# Changing an antibody Fv against ferrous iron transport protein A

Target, ferrous iron transport protein A from Sedimentisphaera: MKLTEVPAGKICTIKSISAEDRYLKRFVEMGLRAGACVKVLRFAPLGDPIEVKLGNAFISIRCENAGNIEVDLADISN

Starting Fv, numbered sequentially along each chain: VH: EVQLVESGGGLVQPGGSLRLSCAASGFTFSEAAMVWVRQAPGKGLEWVAFILYDGSEKYYADTMKGRFTISRDNSKNTLYLQMNSLRAEDTAVYYCTRINSEDSSFGVWGQGTLVTVSS VL: DIQMTQSPSSLSASVGDRVTITCSASSSIYTVYWYQQKPGKSPKPWIYRTSNLESGVPSRFSGSGSGTDFTLTISSLQPEDFATYYCQHSTYDSVTFGQGTKVEIK

Structure prediction before any mutation:
Amino acid sequence: MKLTEVPAGKICTIKSISAEDRYLKRFVEMGLRAGACVKVLRFAPLGDPIEVKLGNAFISIRCENAGNIEVDLADISN
Amino acid sequence: EVQLVESGGGLVQPGGSLRLSCAASGFTFSEAAMVWVRQAPGKGLEWVAFILYDGSEKYYADTMKGRFTISRDNSKNTLYLQMNSLRAEDTAVYYCTRINSEDSSFGVWGQGTLVTVSS
Amino acid sequence: DIQMTQSPSSLSASVGDRVTITCSASSSIYTVYWYQQKPGKSPKPWIYRTSNLESGVPSRFSGSGSGTDFTLTISSLQPEDFATYYCQHSTYDSVTFGQGTKVEIK
Repeated sequence: MKLTEVPAGKICTIKSISAEDRYLKRFVEMGLRAGACVKVLRFAPLGDPIEVKLGNAFISIRCENAGNIEVDLADISN
Repeated sequence: EVQLVESGGGLVQPGGSLRLSCAASGFTFSEAAMVWVRQAPGKGLEWVAFILYDGSEKYYADTMKGRFTISRDNSKNTLYLQMNSLRAEDTAVYYCTRINSEDSSFGVWGQGTLVTVSS
Repeated sequence: DIQMTQSPSSLSASVGDRVTITCSASSSIYTVYWYQQKPGKSPKPWIYRTSNLESGVPSRFSGSGSGTDFTLTISSLQPEDFATYYCQHSTYDSVTFGQGTKVEIK
């Protein structure tokens, strides 16, 4: 599923990231890559961007870029 | 009951000014992001402006920039639209609407107030 | 800036017909919202995030799409469904509506 489809409050694991998204490359050094654990915190009022927790970092990802991130929901996403 | 009631519309000459008000009730106004949307007679919906719940962020459609100002008074549960340098193409019904925090839709709409710009 | 073009601009259909309304964006977008508006009334939220029905929206309505092309479908048109439908997209700082599709009784 796409990161943009994950409900707020849920944890997911990055499965893959589309290779052509240059915007997402800026977050690779923060650990935005396959296998990383990401928590979706909230959506901005107009529904874009998405705020996520990646490790100890809080980052905002535009929905047009977040739609290039494939994820699997975590089994224990309470 | 959640309600939004627009007022302040009327007939105004080109180049004139008008201030619209939107009275909110039935919800915590100070926690809601608000939008103005207009609709010319027989035409579609057109976004005008956005304001964040605390007034710290404001965004405008390009055609309104510099002429229209969105504001809010959270102590009075009231949203405002100051319209200056009005033109014939600004003739429309003006709606205030509340963004639903759960899904980001424009969830609650007022009945609208008509602004007519004519010589 | 993203342009949103709805097709058709209007249509006539009979009760019981399957109706499909298309919303096309000038470049790829993530999601759309749909609103229903009846004459003399304010718009109502109808579908959010492409495919999710707002509370109270009948199950005969559905939404789908991705990229540049999005649809609203009514599986069996009812008398209360005759209205104008608008698609809408937002970015973090802007909002765009389609021009509307009027659904009329045949």

All structures and binding changes here are computational predictions, not experimental observations.

## Trial 1: light-chain R to Y at position 49

Does this change leave binding intact?

Prediction: No, it impairs binding. In CDR-L2, R49 rests against target F43. Tyrosine could in principle pair with that ring, but the variant has no reliable pose, so its contacts are unknown.

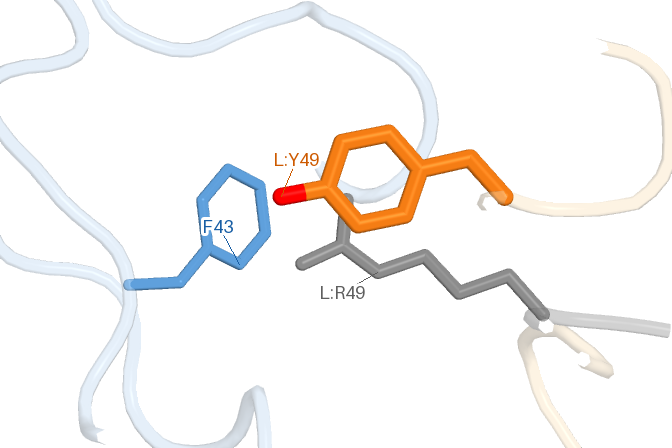
Light-chain R to Y at position 49 near target F43, with the old side chain gray, the new one orange and target residues blue. Throughout, dashed lines are the polar contacts of just the one model drawn; a bond that most other predictions lack is treated as absent in the text.

## Trial 2: light-chain R to F at position 49

Does phenylalanine here reduce affinity?

Prediction: Yes, it reduces it. Again no dependable pose emerges. Both rings lack arginine's charge and flexible reach, which may matter more than aromatic contact with target F43.

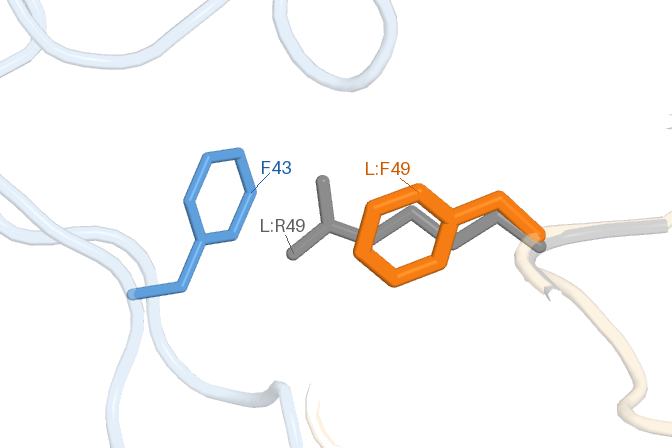
Light-chain R to F at position 49, overlaid on the earlier pose near target F43.

## Trial 3: heavy-chain S to Y at position 104

Is this variant a poorer binder than the running best?

Prediction: Yes, far poorer. S104, in CDR-H3, hydrogen-bonds to the backbone of target P45 and G47. The variant cannot be placed with confidence; a ring may be too bulky so close to that loop.

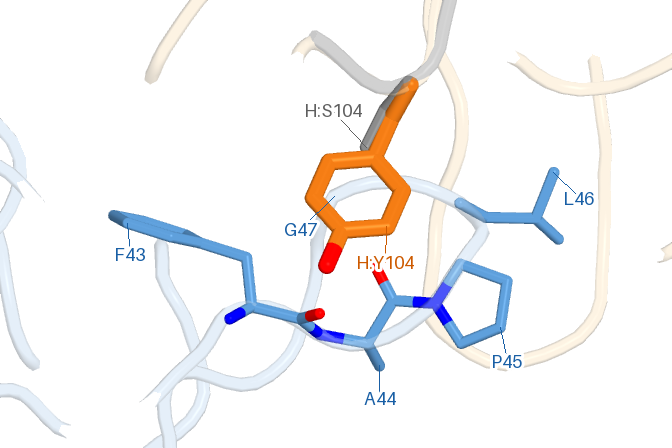
Heavy-chain S to Y at position 104, overlaid on the earlier pose near target F43 to G47.

## Trial 4: light-chain T to Y at position 91

What does this change do to affinity?

Prediction: It lowers it sharply. T91, in CDR-L3, only grazes target L46 and D48. Tyrosine leaves the pose uncertain, so light contact need not mean spare room.

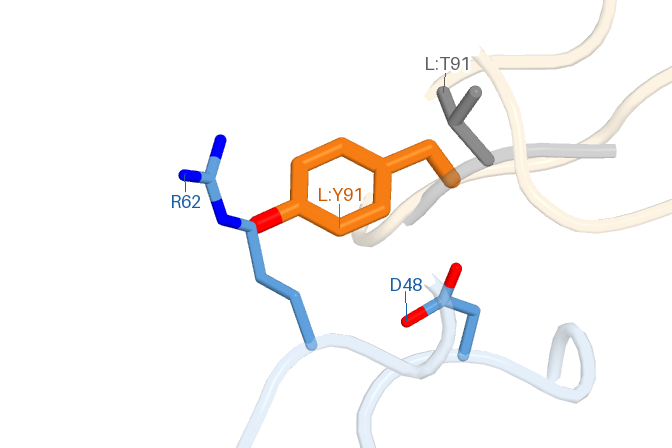
Light-chain T to Y at position 91, with target D48 and R62.

## Trial 5: heavy-chain I to W at position 99

Is this change neutral for binding?

Prediction: No, it is highly detrimental. I99, in CDR-H3, lies against target P45. No trustworthy pose is found with tryptophan, whose double ring may overfill the space.

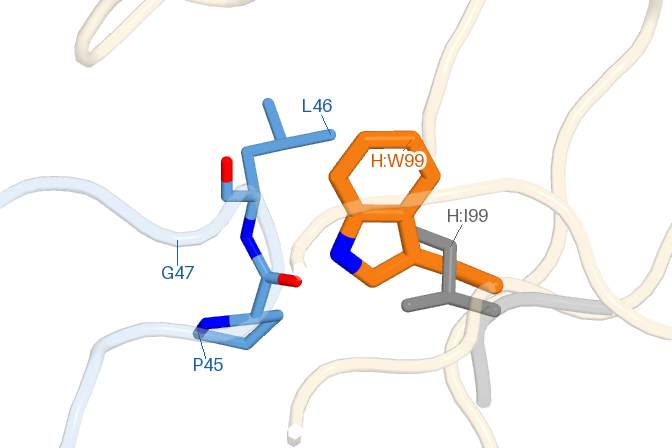
Heavy-chain I to W at position 99, overlaid on the earlier pose near target P45, L46 and G47.

## Trial 6: heavy-chain S to D at position 104

Does aspartate here leave binding intact?

Prediction: No, it impairs binding. The pose is unresolved. Unlike serine, charged aspartate cannot donate a side-chain hydrogen bond, and it may be costly to bury against target P45 and G47.

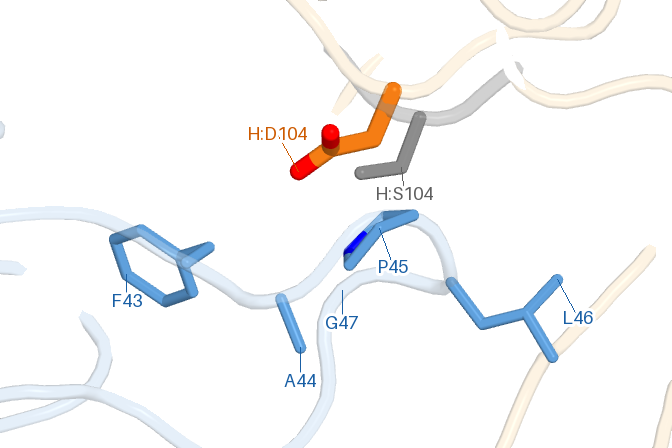
Heavy-chain S to D at position 104, with target F43 to G47.

## Trial 7: light-chain V to F at position 95

Does this change reduce affinity?

Prediction: Yes, greatly. V95, in CDR-L3, makes a hydrophobic contact with target L46. Phenylalanine is also hydrophobic but gives no reliable pose, suggesting that size is the problem. The starting design remains the running best.

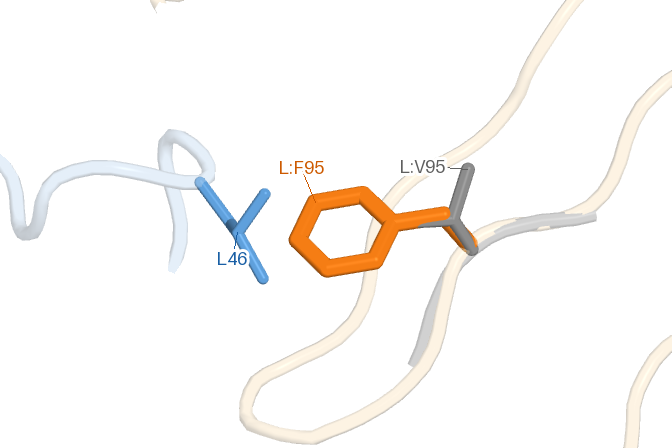
Light-chain V to F at position 95, overlaid on the earlier pose near target L46.

## Trial 8: light-chain Y to S at position 92

Is this variant a poorer binder than the running best?

Prediction: No, it is a better binder. Y92, in CDR-L3, presses against target D48 and R62, whereas serine only brushes these and L46. Elsewhere, light-chain S51 gains a hydrogen bond to target E5, and light-chain Y30 stops packing against target T4. Removing the ring may let the Fv settle more favorably. The change is carried forward.

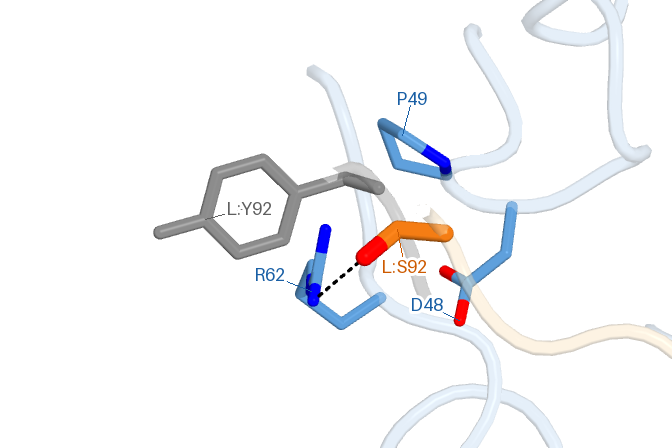
Light-chain Y to S at position 92, with target D48, P49 and R62.

## Trial 9: light-chain N to Y at position 52

What does this change do to affinity?

Prediction: It lowers it. N52, in CDR-L2, hydrogen-bonds to the backbone of target E5 and rests on P7. Tyrosine keeps both contacts and adds packing against E5, while heavy-chain A33 and light-chain Y30 gain packing on target P45 and T4, respectively. However, two light-chain hydrogen bonds disappear: R49 to the target G47 backbone, and S51 to target E5. Their loss plausibly outweighs the extra packing.

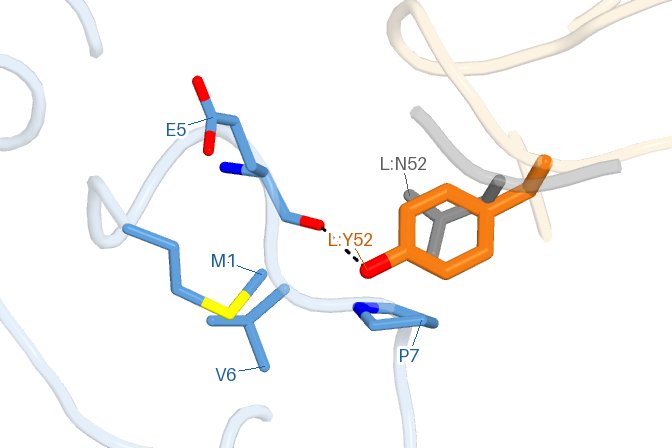
Light-chain N to Y at position 52, with target M1, E5, V6 and P7.

## Trial 10: light-chain R to M at position 49

Is methionine here neutral for binding?

Prediction: No, it is strongly detrimental. In the running best, R49 hydrogen-bonds to the backbone of target T4 and G47 while lying against E5 and F43. Methionine keeps that packing and extends it to V6 and P7, but forms neither bond. Together with the aromatic variants, this suggests that arginine's ability to bridge two stretches of backbone is what counts.

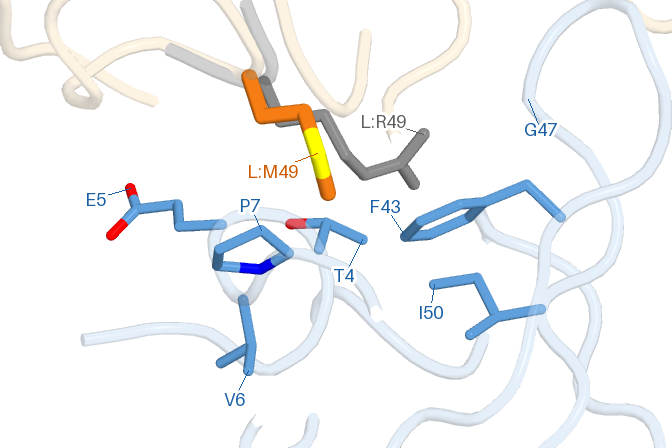
Light-chain R to M at position 49, with target T4 to P7, F43, G47 and I50.

## Trial 11: heavy-chain S to T at position 104

Does threonine here leave binding intact?

Prediction: Yes, and it improves it. Serine's hydrogen bonds to the backbone of target A44, P45 and G47 give way to packing against F43, P45 and G47. Those bonds therefore seem dispensable. The site appears to suit a small, uncharged residue, with room for an extra methyl group but not for tyrosine's ring. This variant becomes the running best.

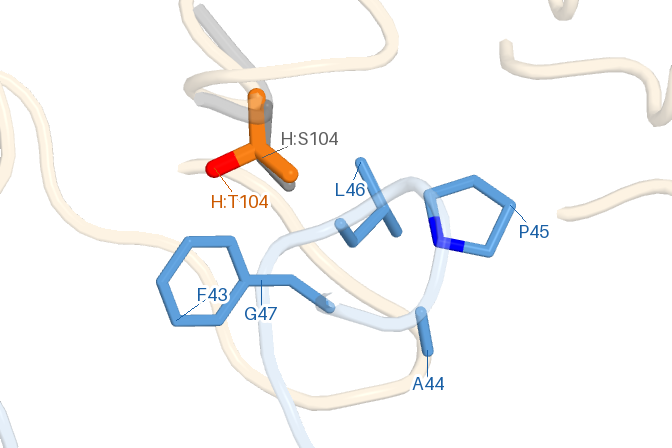
Heavy-chain S to T at position 104, with target F43 to G47.

## Trial 12: light-chain Y to R at position 33

Does this change reduce affinity?

Prediction: Yes, severely. Y33, in CDR-L1, skims target G47. Arginine adds a hydrogen bond to the target L46 backbone, and light-chain Y30 and V95 gain packing on target T4 and L46, respectively. But light-chain R49 loses its bond to target G47, Y30 loses its backbone bond to target T4, and heavy-chain L52 loses its packing on target P45. The new bond seems to come at the expense of the wider fit.

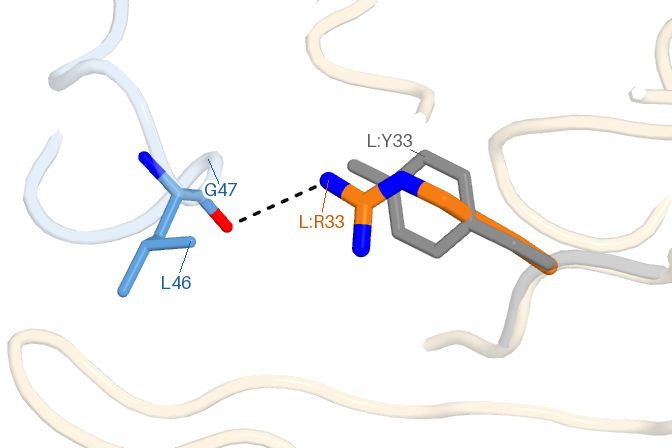
Light-chain Y to R at position 33 near target L46 and G47, with the earlier binder overlaid on the new pose.

## Trial 13: heavy-chain L to D at position 52

Is this variant a poorer binder than the running best?

Prediction: No, an equivalent binder. L52, in CDR-H2, rests on target P45, which aspartate scarcely reaches. Light-chain V95 gains packing against target L46, perhaps compensating. Leucine stays.

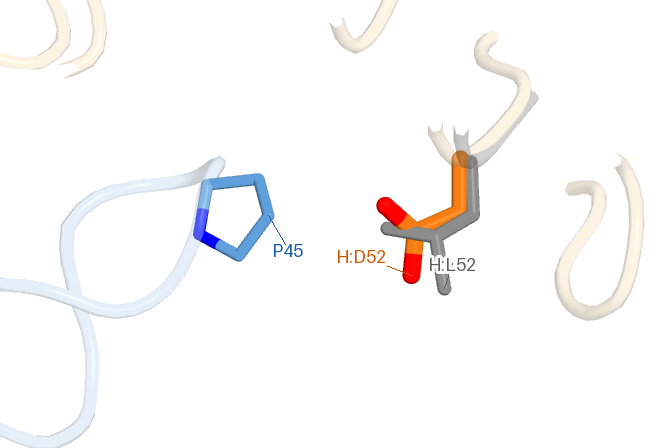
Heavy-chain L to D at position 52, with target P45.

## Trial 14: heavy-chain Y to N at position 59

What does this change do to affinity?

Prediction: Nothing meaningful; affinity holds steady. Y59, in CDR-H2, makes glancing contact with target L46, and asparagine has no persistent target contact. The ring apparently contributes little, and the change is not kept.

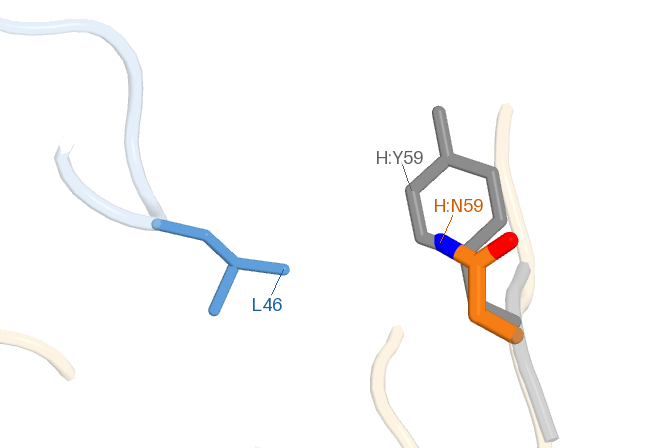
Heavy-chain Y to N at position 59, with target L46.

## Trial 15: light-chain T to V at position 31

Is this change neutral for binding?

Prediction: No, it is beneficial. Valine swaps threonine's hydroxyl for a methyl group at this CDR-L1 position. Both only graze target T4, so the contacts do not explain the gain. The change joins the running best.

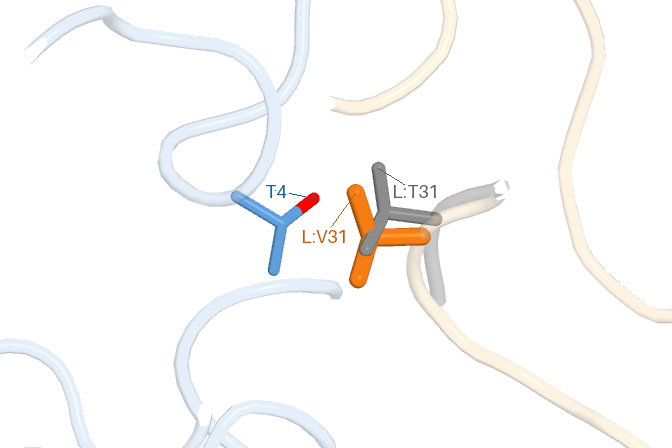
Light-chain T to V at position 31, with target T4.

## Trial 16: heavy-chain A to S at position 33

Does this change leave binding intact?

Prediction: Yes, essentially untouched. At this CDR-H1 position, both small residues just brush target P45, and the added hydroxyl finds no target partner. Alanine stays.

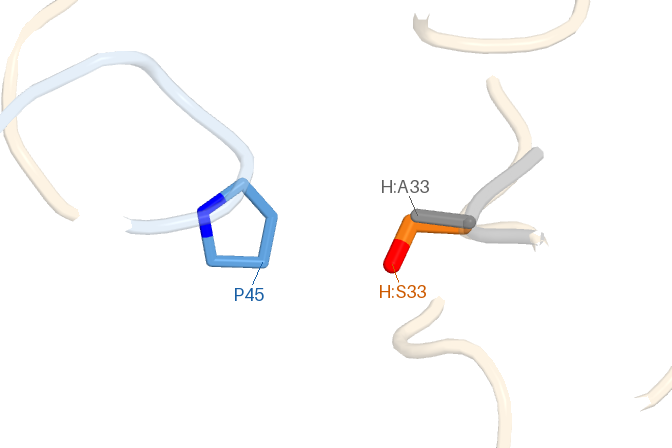
Heavy-chain A to S at position 33, with target P45.

## Trial 17: heavy-chain I to E at position 99

Does glutamate here reduce affinity?

Prediction: No, it leaves it about as is. Glutamate keeps the contact with target P45 and adds a hydrogen bond to the L46 backbone. Heavy-chain Y59 gains packing on target L46, while heavy-chain F50 loses it on P45. Given the tryptophan result, this position seems more sensitive to bulk than to charge. Isoleucine stays.

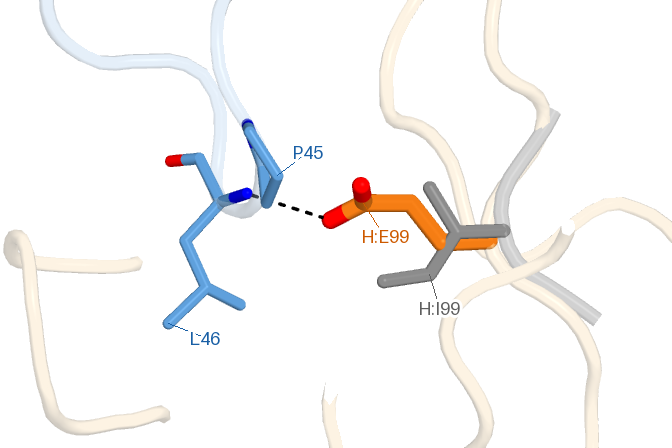
Heavy-chain I to E at position 99, with target P45 and L46.

## Trial 18: heavy-chain E to Q at position 102

Is this variant a poorer binder than the running best?

Prediction: No, an equivalent one. Both residues at this CDR-H3 position make only faint contact with target A8 and F43, so the charge seems unimportant. The change is not kept.

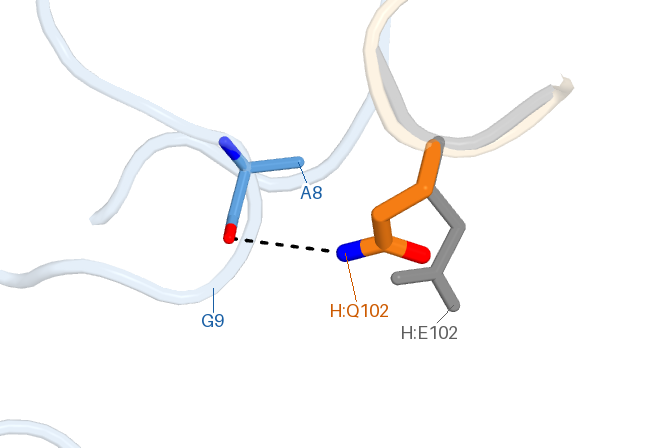
Heavy-chain E to Q at position 102, with target A8 and G9.

## The best design

The best design carries light-chain Y to S at position 92, light-chain T to V at position 31 and heavy-chain S to T at position 104. It is predicted to bind far better than the start, with a confidently modelled interface.

Final sequence: VH: EVQLVESGGGLVQPGGSLRLSCAASGFTFSEAAMVWVRQAPGKGLEWVAFILYDGSEKYYADTMKGRFTISRDNSKNTLYLQMNSLRAEDTAVYYCTRINSEDTSFGVWGQGTLVTVSS VL: DIQMTQSPSSLSASVGDRVTITCSASSSIYVVYWYQQKPGKSPKPWIYRTSNLESGVPSRFSGSGSGTDFTLTISSLQPEDFATYYCQHSTSDSVTFGQGTKVEIK

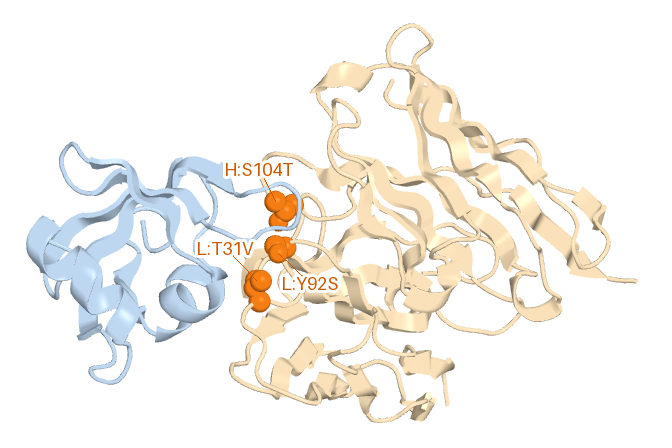
The final complex, with the target pale blue, the binder pale orange and the side chains that differ from the start as orange spheres.

## What this target wants

The predictions favor a close, largely nonpolar fit around the target's A44 to G47 loop and neighboring F43. Heavy-chain F50, L52, I99 and T104 surround P45, while F50 and light-chain S90 meet L46. Heavy-chain position 104 does best with small, uncharged threonine; heavy-chain positions 52 and 99 tolerate an acidic residue without benefit.

Around target T4 and E5, the predictions favor hydrogen bonding. Light-chain R49 bridges the T4 and G47 backbones and beats every replacement tried. Light-chain S51 and N52 bond to E5, with T50 resting against it, and light-chain Y30 bonds through its backbone to T4 while lying against target C63 and E64. At the margins, serine is favored at light-chain position 92 and valine at light-chain position 31.

The predictions argue against large rings at heavy-chain positions 99 and 104 and light-chain positions 52, 91 and 95, and against aspartate at heavy-chain 104 or arginine at light-chain 33. They also disfavor gaining contacts at the cost of R49's backbone bonds.